Researcher: A glutamate juts from a loop of the target, a DUF1653 domain-containing protein from Pseudomonadota, toward the second helix of an 85-residue minibinder.

The target sequence is: MLNDQFPSPDLIGEYRQFGEMGPAYKIVRPVRRVDKDDWVLLIEVLETGEETEYRFSKVKNDPKVH

The starting binder is: NRHRRRLRRLFRRLRRLMRRYRYRPRKLRKVKRLRGKLWIIKAHYEEAAAPGEISPAEAAELEALFNEFEAEFAAVAAELEAMPN

This is the structural model for those sequences.
């Protein structure tokens, strides 16, 4: 399963925000591996209610939302 | 470079709308939806720009995203002017 290969499954279902000042999003699920050490994740941007693809490497640097 | 400046201009326009409707919750929700969409475009721009130069194919895709967003921004702005309080 794709989730079994994703290195940080504990992120799934957590909330973060685009940088220090951006809107909140929920991390929905991994989509696919890219490059050697990165992944594309599916996130839901709460203000839009829409899902979009977003890099795992970017999520790691975005602040957590409680 | 020109996409970065376009983003800055769009964020400025968006902040003005946020201030204008800060005490109008239904309208502000629609403006916040635009904010979410613009942040998504910003993320796509940053991904495309990371190697140092944006390829012609990536530039065309970004142009389409910006054009679509600006059309939506204009339509929402007009809707907000027409809405009751």
């Amino acid at each position: 399963m794709l989730n079994d290969q994703f290195p940080s499954p504990d992120l799934i279902g957590e909330y973060r925000q685009f940088g220090e000042m951006g809107p909140a999003y929920k991390i929905v699920r991994p989509v696919r591996r890219v490059d050697k050490d990165d992944w594309v994740l599916l996130i839901e941007v709460l203000e839009t209610g829409e899902e979009t693809e977003y890099r795992f490497s970017k999520v790691k640097n975005d602040p957590k939302v409680h | 470079n020109r996409h970065r400046r376009r983003l800055r201009r769009l964020f400025r326009r968006l902040r003005r709308l946020m201030r204008r409707y800060r005490y109008r919750p239904r309208k502000l929700r629609k403006v916040k939806r635009l904010r979410g969409k613009l942040w998504i475009i910003k993320a796509h721009y940053e991904e495309a720009a990371a190697p140092g130069e944006i390829s012609p194919a990536e530039a065309a895709e970004l142009e389409a995203l910006f054009n679509e967003f600006e059309a939506e921004f204009a339509a929402v702005a007009a809707e907000l002017e027409a809405m009751p309080n």

How do they meet?

Modeller: All structures and outcomes here are computed predictions, untested by experiment. That glutamate, target Glu47, touches binder Lys32 and pairs with binder Arg35. Binder Trp39, Ile40 and Ala43 lie against the target's strands, while binder Lys37, Glu46 and Glu47 form salt bridges with target Glu50, Lys58 and Arg55, respectively. Each candidate is compared with the parent, the best binder so far.

Researcher: If the parent acquires Glu47Tyr, which way does binding move?

Modeller: Downward, the prediction says. Tyrosine hydrogen-bonds to target Arg32 and touches target Val40, but these apparently cannot replace the salt bridge to target Arg55. Binder Arg33 also loses a hydrogen bond.

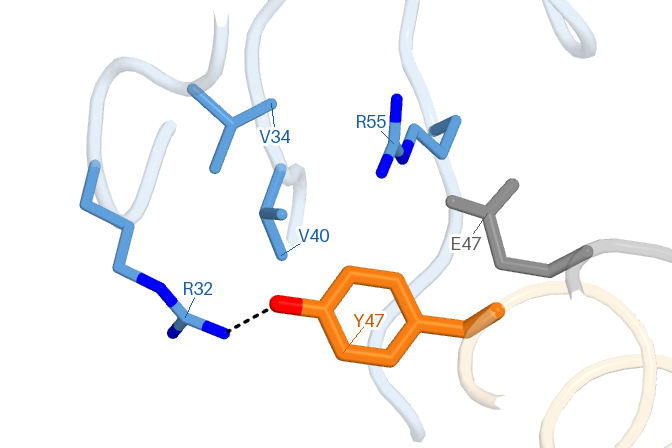
Glu47Tyr, with the old side chain gray, the new one orange, and target Arg32, Val40 and Arg55 blue. Here and below, any dashes link polar atoms that lie close in one sampled model; the text follows the consensus of the predictions, so the two can differ.

Researcher: Does Arg33Lys improve affinity?

Modeller: No, predicted affinity drops. Arginine hydrogen-bonds to the backbone of target Thr48. The shorter lysine might miss that bond, but this candidate cannot be placed reliably.

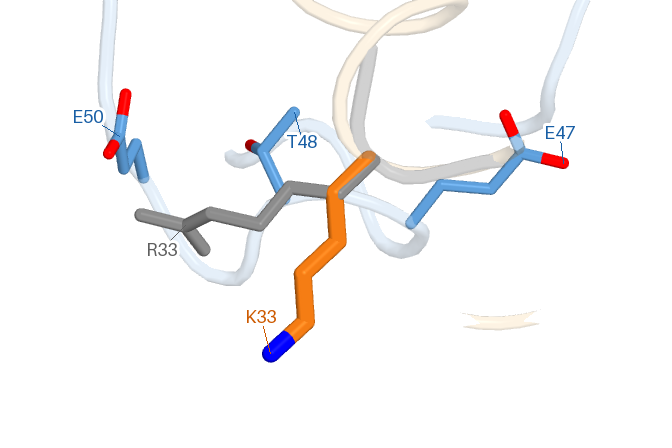
Arg33Lys overlaid on the parent's pose, near target Glu47, Thr48 and Glu50.

Researcher: Is Lys32His likely to harm binding?

Modeller: No, it is predicted to help, and this candidate becomes the parent. Both side chains rest against target Glu47, so the contacts leave the gain unexplained.

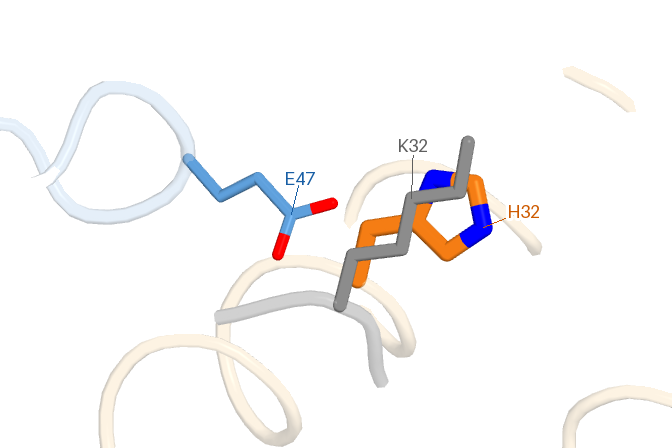
Lys32His beside target Glu47.

Researcher: Is binding diminished with His32Asn + Glu47Trp?

Modeller: Yes, greatly, as modelled. Asparagine still touches target Glu47, but binder Gly36 loses its backbone hydrogen bond to that residue. Tryptophan lies against target Val40 and Arg55 with no charge to offer the arginine. The lost salt bridge is a plausible cause, though either mutation could contribute.

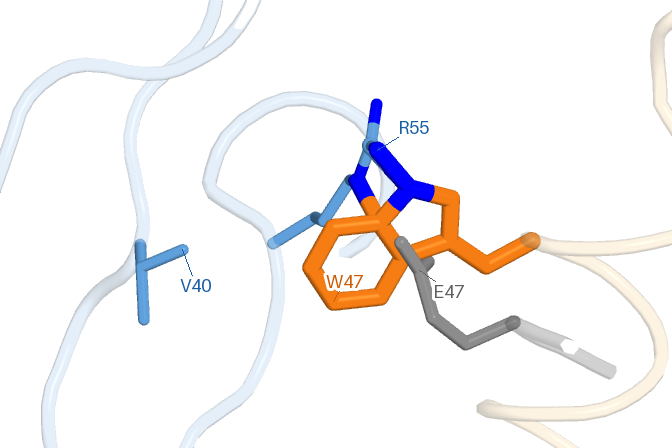
Glu47Trp beside target Val40 and Arg55.

Researcher: True or false: Lys37His + Ala43Glu would outperform the parent.

Modeller: False, they are predicted to roughly tie. Histidine trades the salt bridge with target Glu50 for a hydrogen bond and touches target Thr48. Glutamate keeps alanine's contact with target Tyr54, reaches target Phe18 and pairs with target Lys58, while binder His44 loses its hydrogen bond to target Thr52. Gains and losses may cancel, and the parent stays.

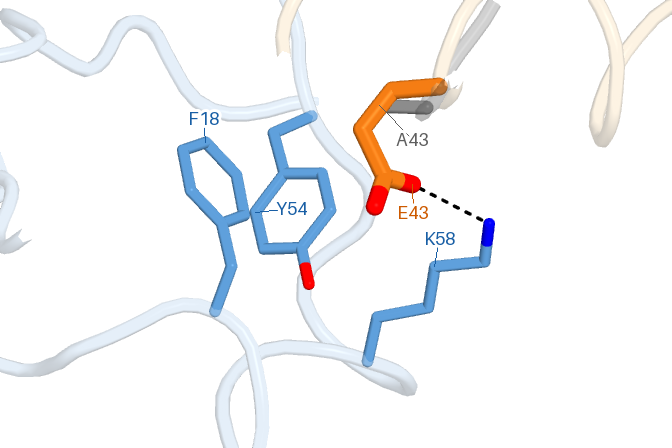
Ala43Glu among target Phe18, Tyr54 and Lys58.

Researcher: Suppose the parent takes His32Glu. Where does binding go?

Modeller: Down, by prediction. Where histidine rests on target Glu47, glutamate brings two negative charges together, and they probably repel.

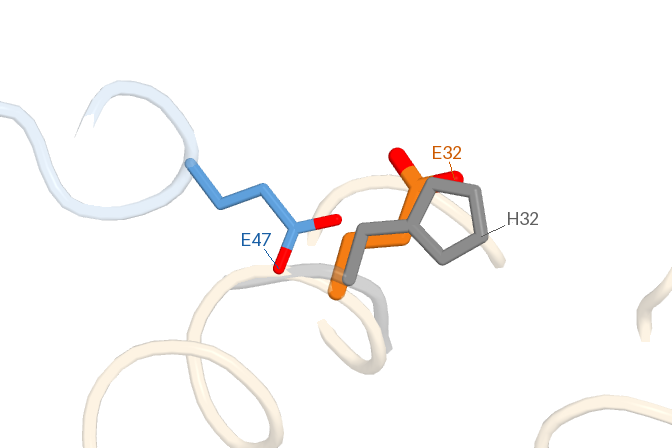
His32Glu beside target Glu47.

Researcher: Tell me whether Trp39Phe improves affinity.

Modeller: No, computed affinity falls. Both rings contact target Phe18, Gly22 and Pro23, but binder Gly36 loses its backbone hydrogen bond. Glycine has no side chain and leaves a flat surface, which the broader tryptophan may cover better.

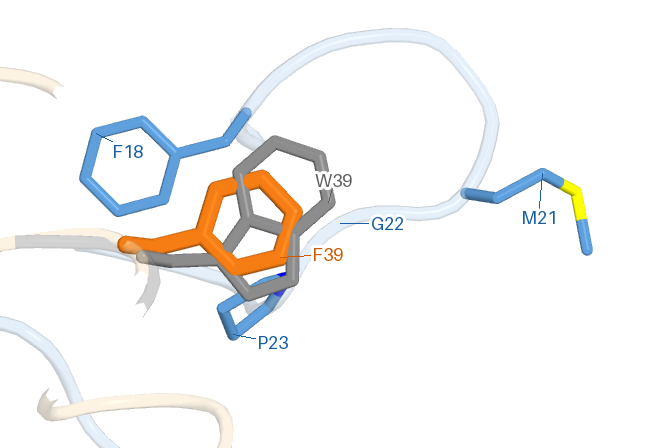
Trp39Phe against target Phe18, Gly22 and Pro23.

Researcher: Is Ala50Arg likely to be harmful?

Modeller: No, a large benefit is predicted, making this the new parent. Alanine has no lasting target contact, whereas the long arginine forms a salt bridge with Asp35 on a target loop and lies along target Arg55. Those contacts seem to outweigh the closeness of two positive charges.

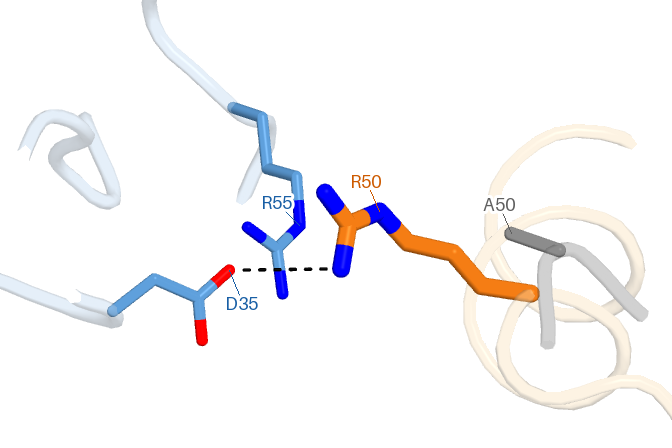
Ala50Arg with target Asp35 and Arg55.

Researcher: Does Arg35Met diminish binding?

Modeller: Yes, predicted binding falls steeply. Methionine touches target Pro23, and binder Arg33 settles against target Thr48, but the salt bridge to target Glu47 is gone. Packing appears a poor substitute for that charge pair.

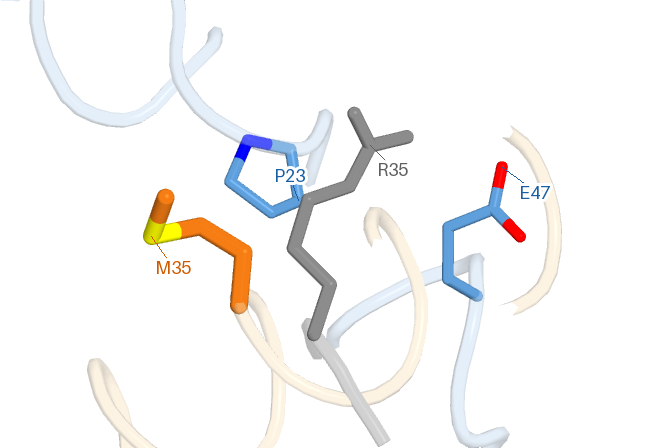
Arg35Met near target Pro23 and Glu47.

Researcher: True or false: Arg33Lys would outperform the current parent.

Modeller: False, the prediction is about level, so arginine stays. In this parent it only grazes target Glu47 and Thr48, as does lysine. With the earlier backbone hydrogen bond already absent, there is presumably little to lose.

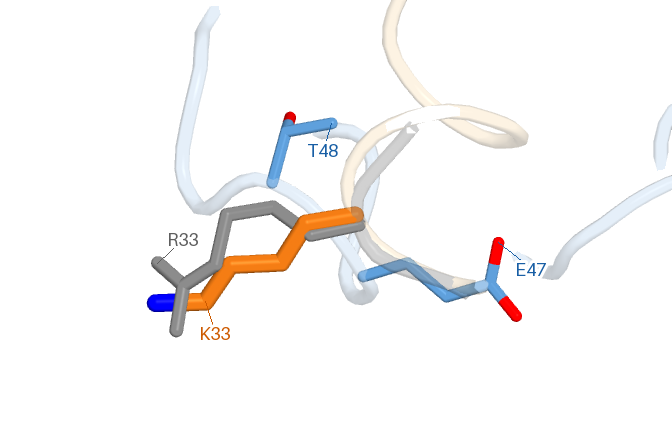
Arg33Lys near target Glu47 and Thr48.

Researcher: Which way would Glu47Tyr + Arg50Tyr move binding?

Modeller: Far downward, as computed. The mutations remove the charges that pair with target Arg55 and Asp35, a likely reason. No dependable pose emerges to show what the tyrosines do instead.

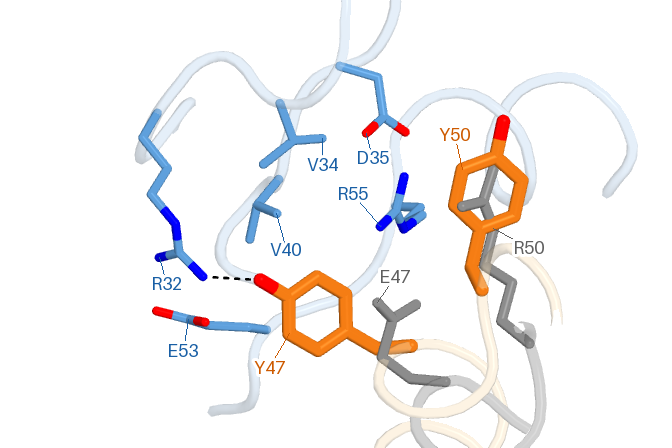
Glu47Tyr + Arg50Tyr with target Asp35, Val40 and Arg55.

Researcher: Does Trp39Leu raise affinity?

Modeller: No, expected affinity drops sharply. The candidate's placement is uncertain, but leucine lacks the flat ring that covers target Phe18, Gly22 and Pro23. Together with the phenylalanine result, this suggests that the patch favors a large aromatic side chain.

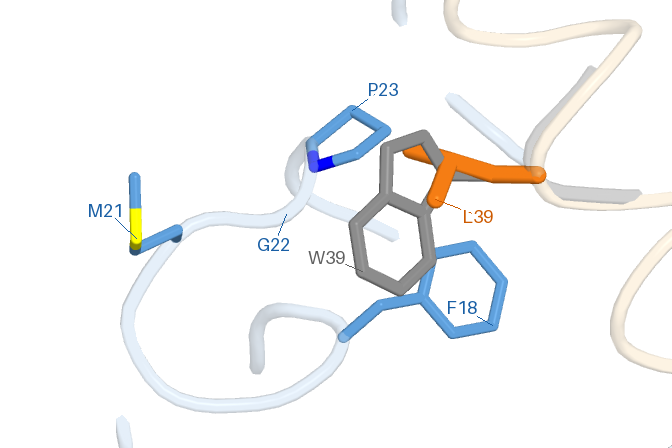
Trp39Leu overlaid on the parent's pose, by target Phe18, Gly22 and Pro23.

Researcher: Would His32Leu + Arg35Asn hurt binding?

Modeller: Yes, it is predicted to. Leucine keeps histidine's contact with target Glu47, but the short, neutral asparagine only brushes that residue and target Pro23. Losing arginine's salt bridge probably matters, as with Arg35Met, though leucine's share is unknown.

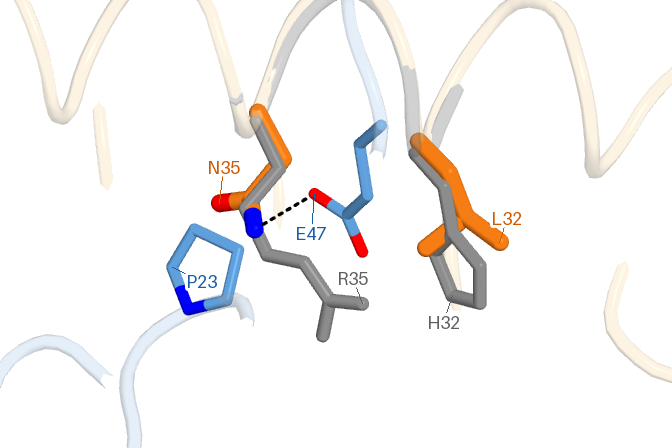
His32Leu + Arg35Asn near target Pro23 and Glu47.

Researcher: Is binding diminished with Glu46Asp?

Modeller: No, modelled binding is about the same, and the parent is kept. Aspartate still pairs with Lys58 on a target helix, perhaps because the flexible lysine can accommodate a shorter partner.

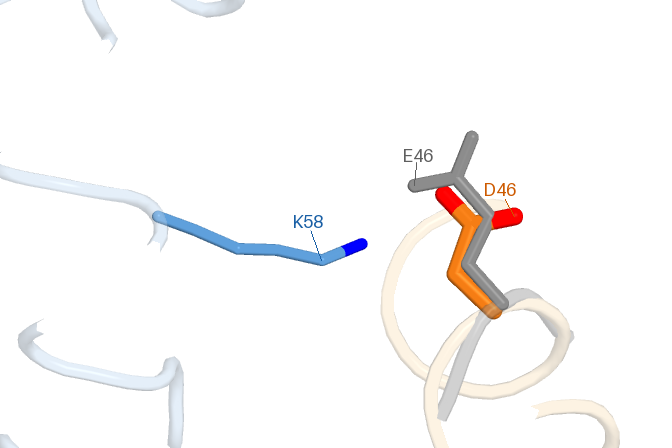
Glu46Asp beside target Lys58.

Researcher: True or false: Glu47Gln would outperform the parent.

Modeller: False, it is predicted to fall far short. Glutamine touches target Tyr54 and Arg55 and hydrogen-bonds to the latter's backbone, but forms no salt bridge. Binder Arg50 loses its hold on target Asp35 and Arg55, and binder Ile40 its contact with target Glu50. Since the size hardly changes, the charge seems to be what counts, possibly also by steadying the two neighboring arginines.

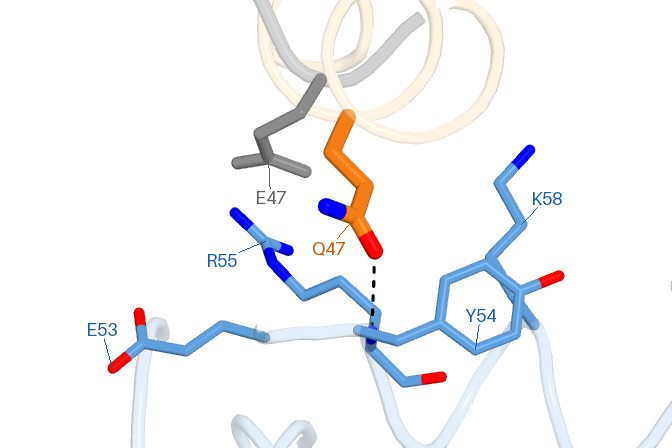
Glu47Gln with target Tyr54 and Arg55.

Researcher: If the parent acquires Ala43Val + Glu63Asp, where does binding move?

Modeller: Upward in the prediction, and both mutations are carried forward. Valine keeps the contact with target Tyr54 and adds target Phe18, plausibly filling nonpolar space beside the rings. Binder position 63, on the third helix, makes no persistent target contact before or after. Valine is the likelier contributor, but no candidate separates the two.

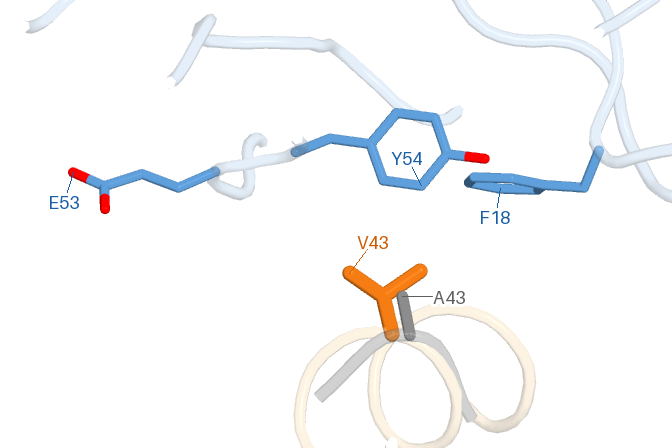
Ala43Val beside target Phe18 and Tyr54.

Researcher: Does Ile40Lys improve affinity?

Modeller: No, predicted affinity is far lower. Isoleucine nestles against target Val45, Glu50 and Thr52. The candidate has no trustworthy pose, but partly burying a charge there is probably costly, even with a glutamate nearby.

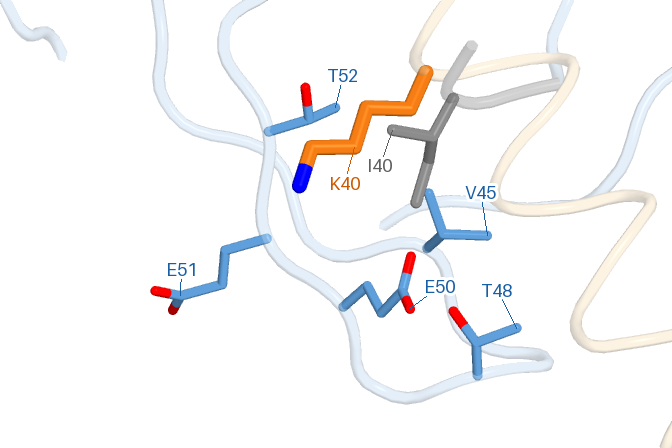
Ile40Lys with target Val45, Glu50 and Thr52.

Researcher: Is His44Phe + Glu47Arg likely to do harm?

Modeller: Yes, severe harm is predicted. Phenylalanine loses histidine's hydrogen bond to target Thr52 and finds no stable replacement. Arginine cannot pair with target Arg55, and instead leans on target Glu53 and hydrogen-bonds to its backbone. Both losses may contribute.

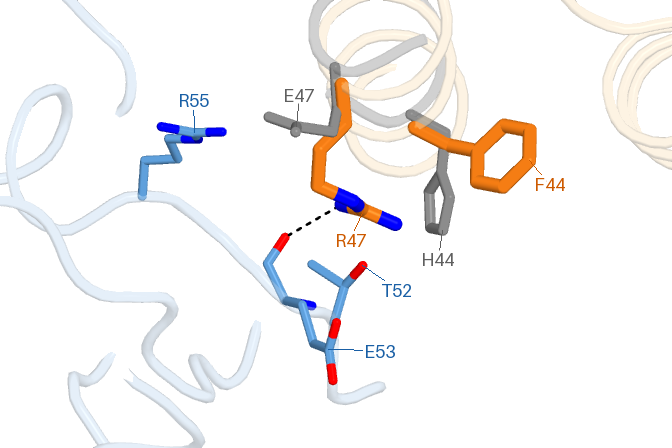
His44Phe + Glu47Arg with target Thr52, Glu53 and Arg55.

Researcher: Does Arg35Val + Glu46Tyr diminish binding?

Modeller: Yes, by a wide predicted margin. The charges that pair with target Glu47 and Lys58 both disappear, and where the new side chains sit is unresolved. Arg35Met suggests that losing the arginine could be enough, so tyrosine's effect remains open.

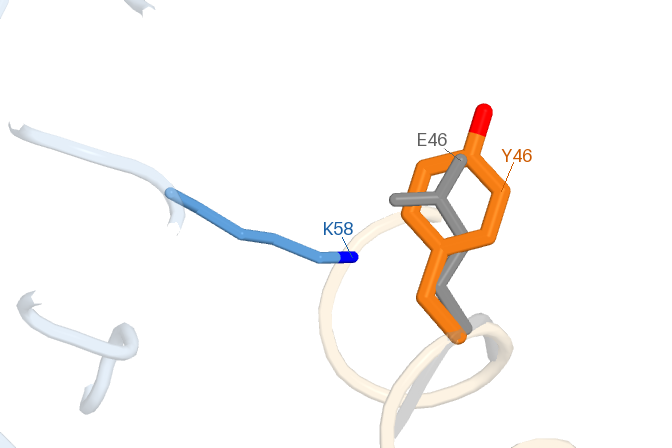
Glu46Tyr overlaid on the parent's pose, beside target Lys58.

Researcher: Which design ranks highest overall?

Modeller: The one carrying Lys32His + Ala43Val + Ala50Arg + Glu63Asp. It is predicted to bind far better than the start, with a confidently modelled interface.

Its sequence is: NRHRRRLRRLFRRLRRLMRRYRYRPRKLRKVHRLRGKLWIIKVHYEEAARPGEISPAEAAELDALFNEFEAEFAAVAAELEAMPN

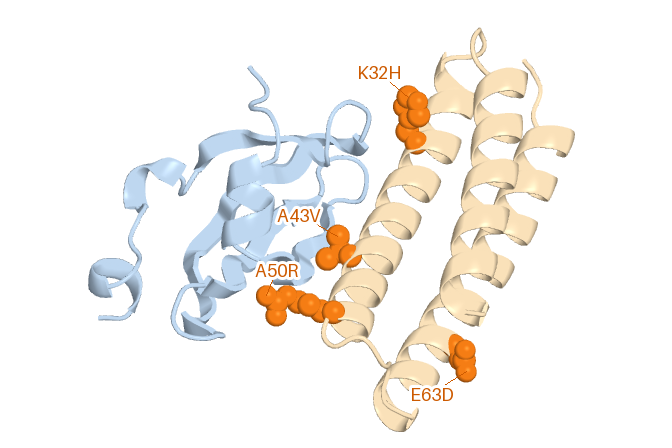
The final complex, with the target pale blue, the binder pale orange, and side chains that differ from the start as orange spheres.

Researcher: What does this target want from a binder?

Modeller: The predictions favor a helix with a nonpolar center and matched charges on either side. In the center, binder Trp39 spreads a broad ring over target Phe18, Gly22 and Pro23, and binder Ile40 fits against target Val45 and Thr52. A compact valine at binder position 43 appears to suit target Phe18 and Tyr54.

On one side, binder Arg35 pairs with target Glu47, with histidine preferred at binder position 32. On the other, binder Glu47 pairs with target Arg55, and binder Arg50 reaches target Asp35. Either acid serves at binder position 46. Binder Lys37 and His44 add polar contacts, though their individual worth is unsettled.

The predictions argue against shrinking binder Trp39, putting lysine at binder position 40 or an acid at 32, and giving up the charge of binder Arg35 or Glu47, even for new packing or hydrogen bonds.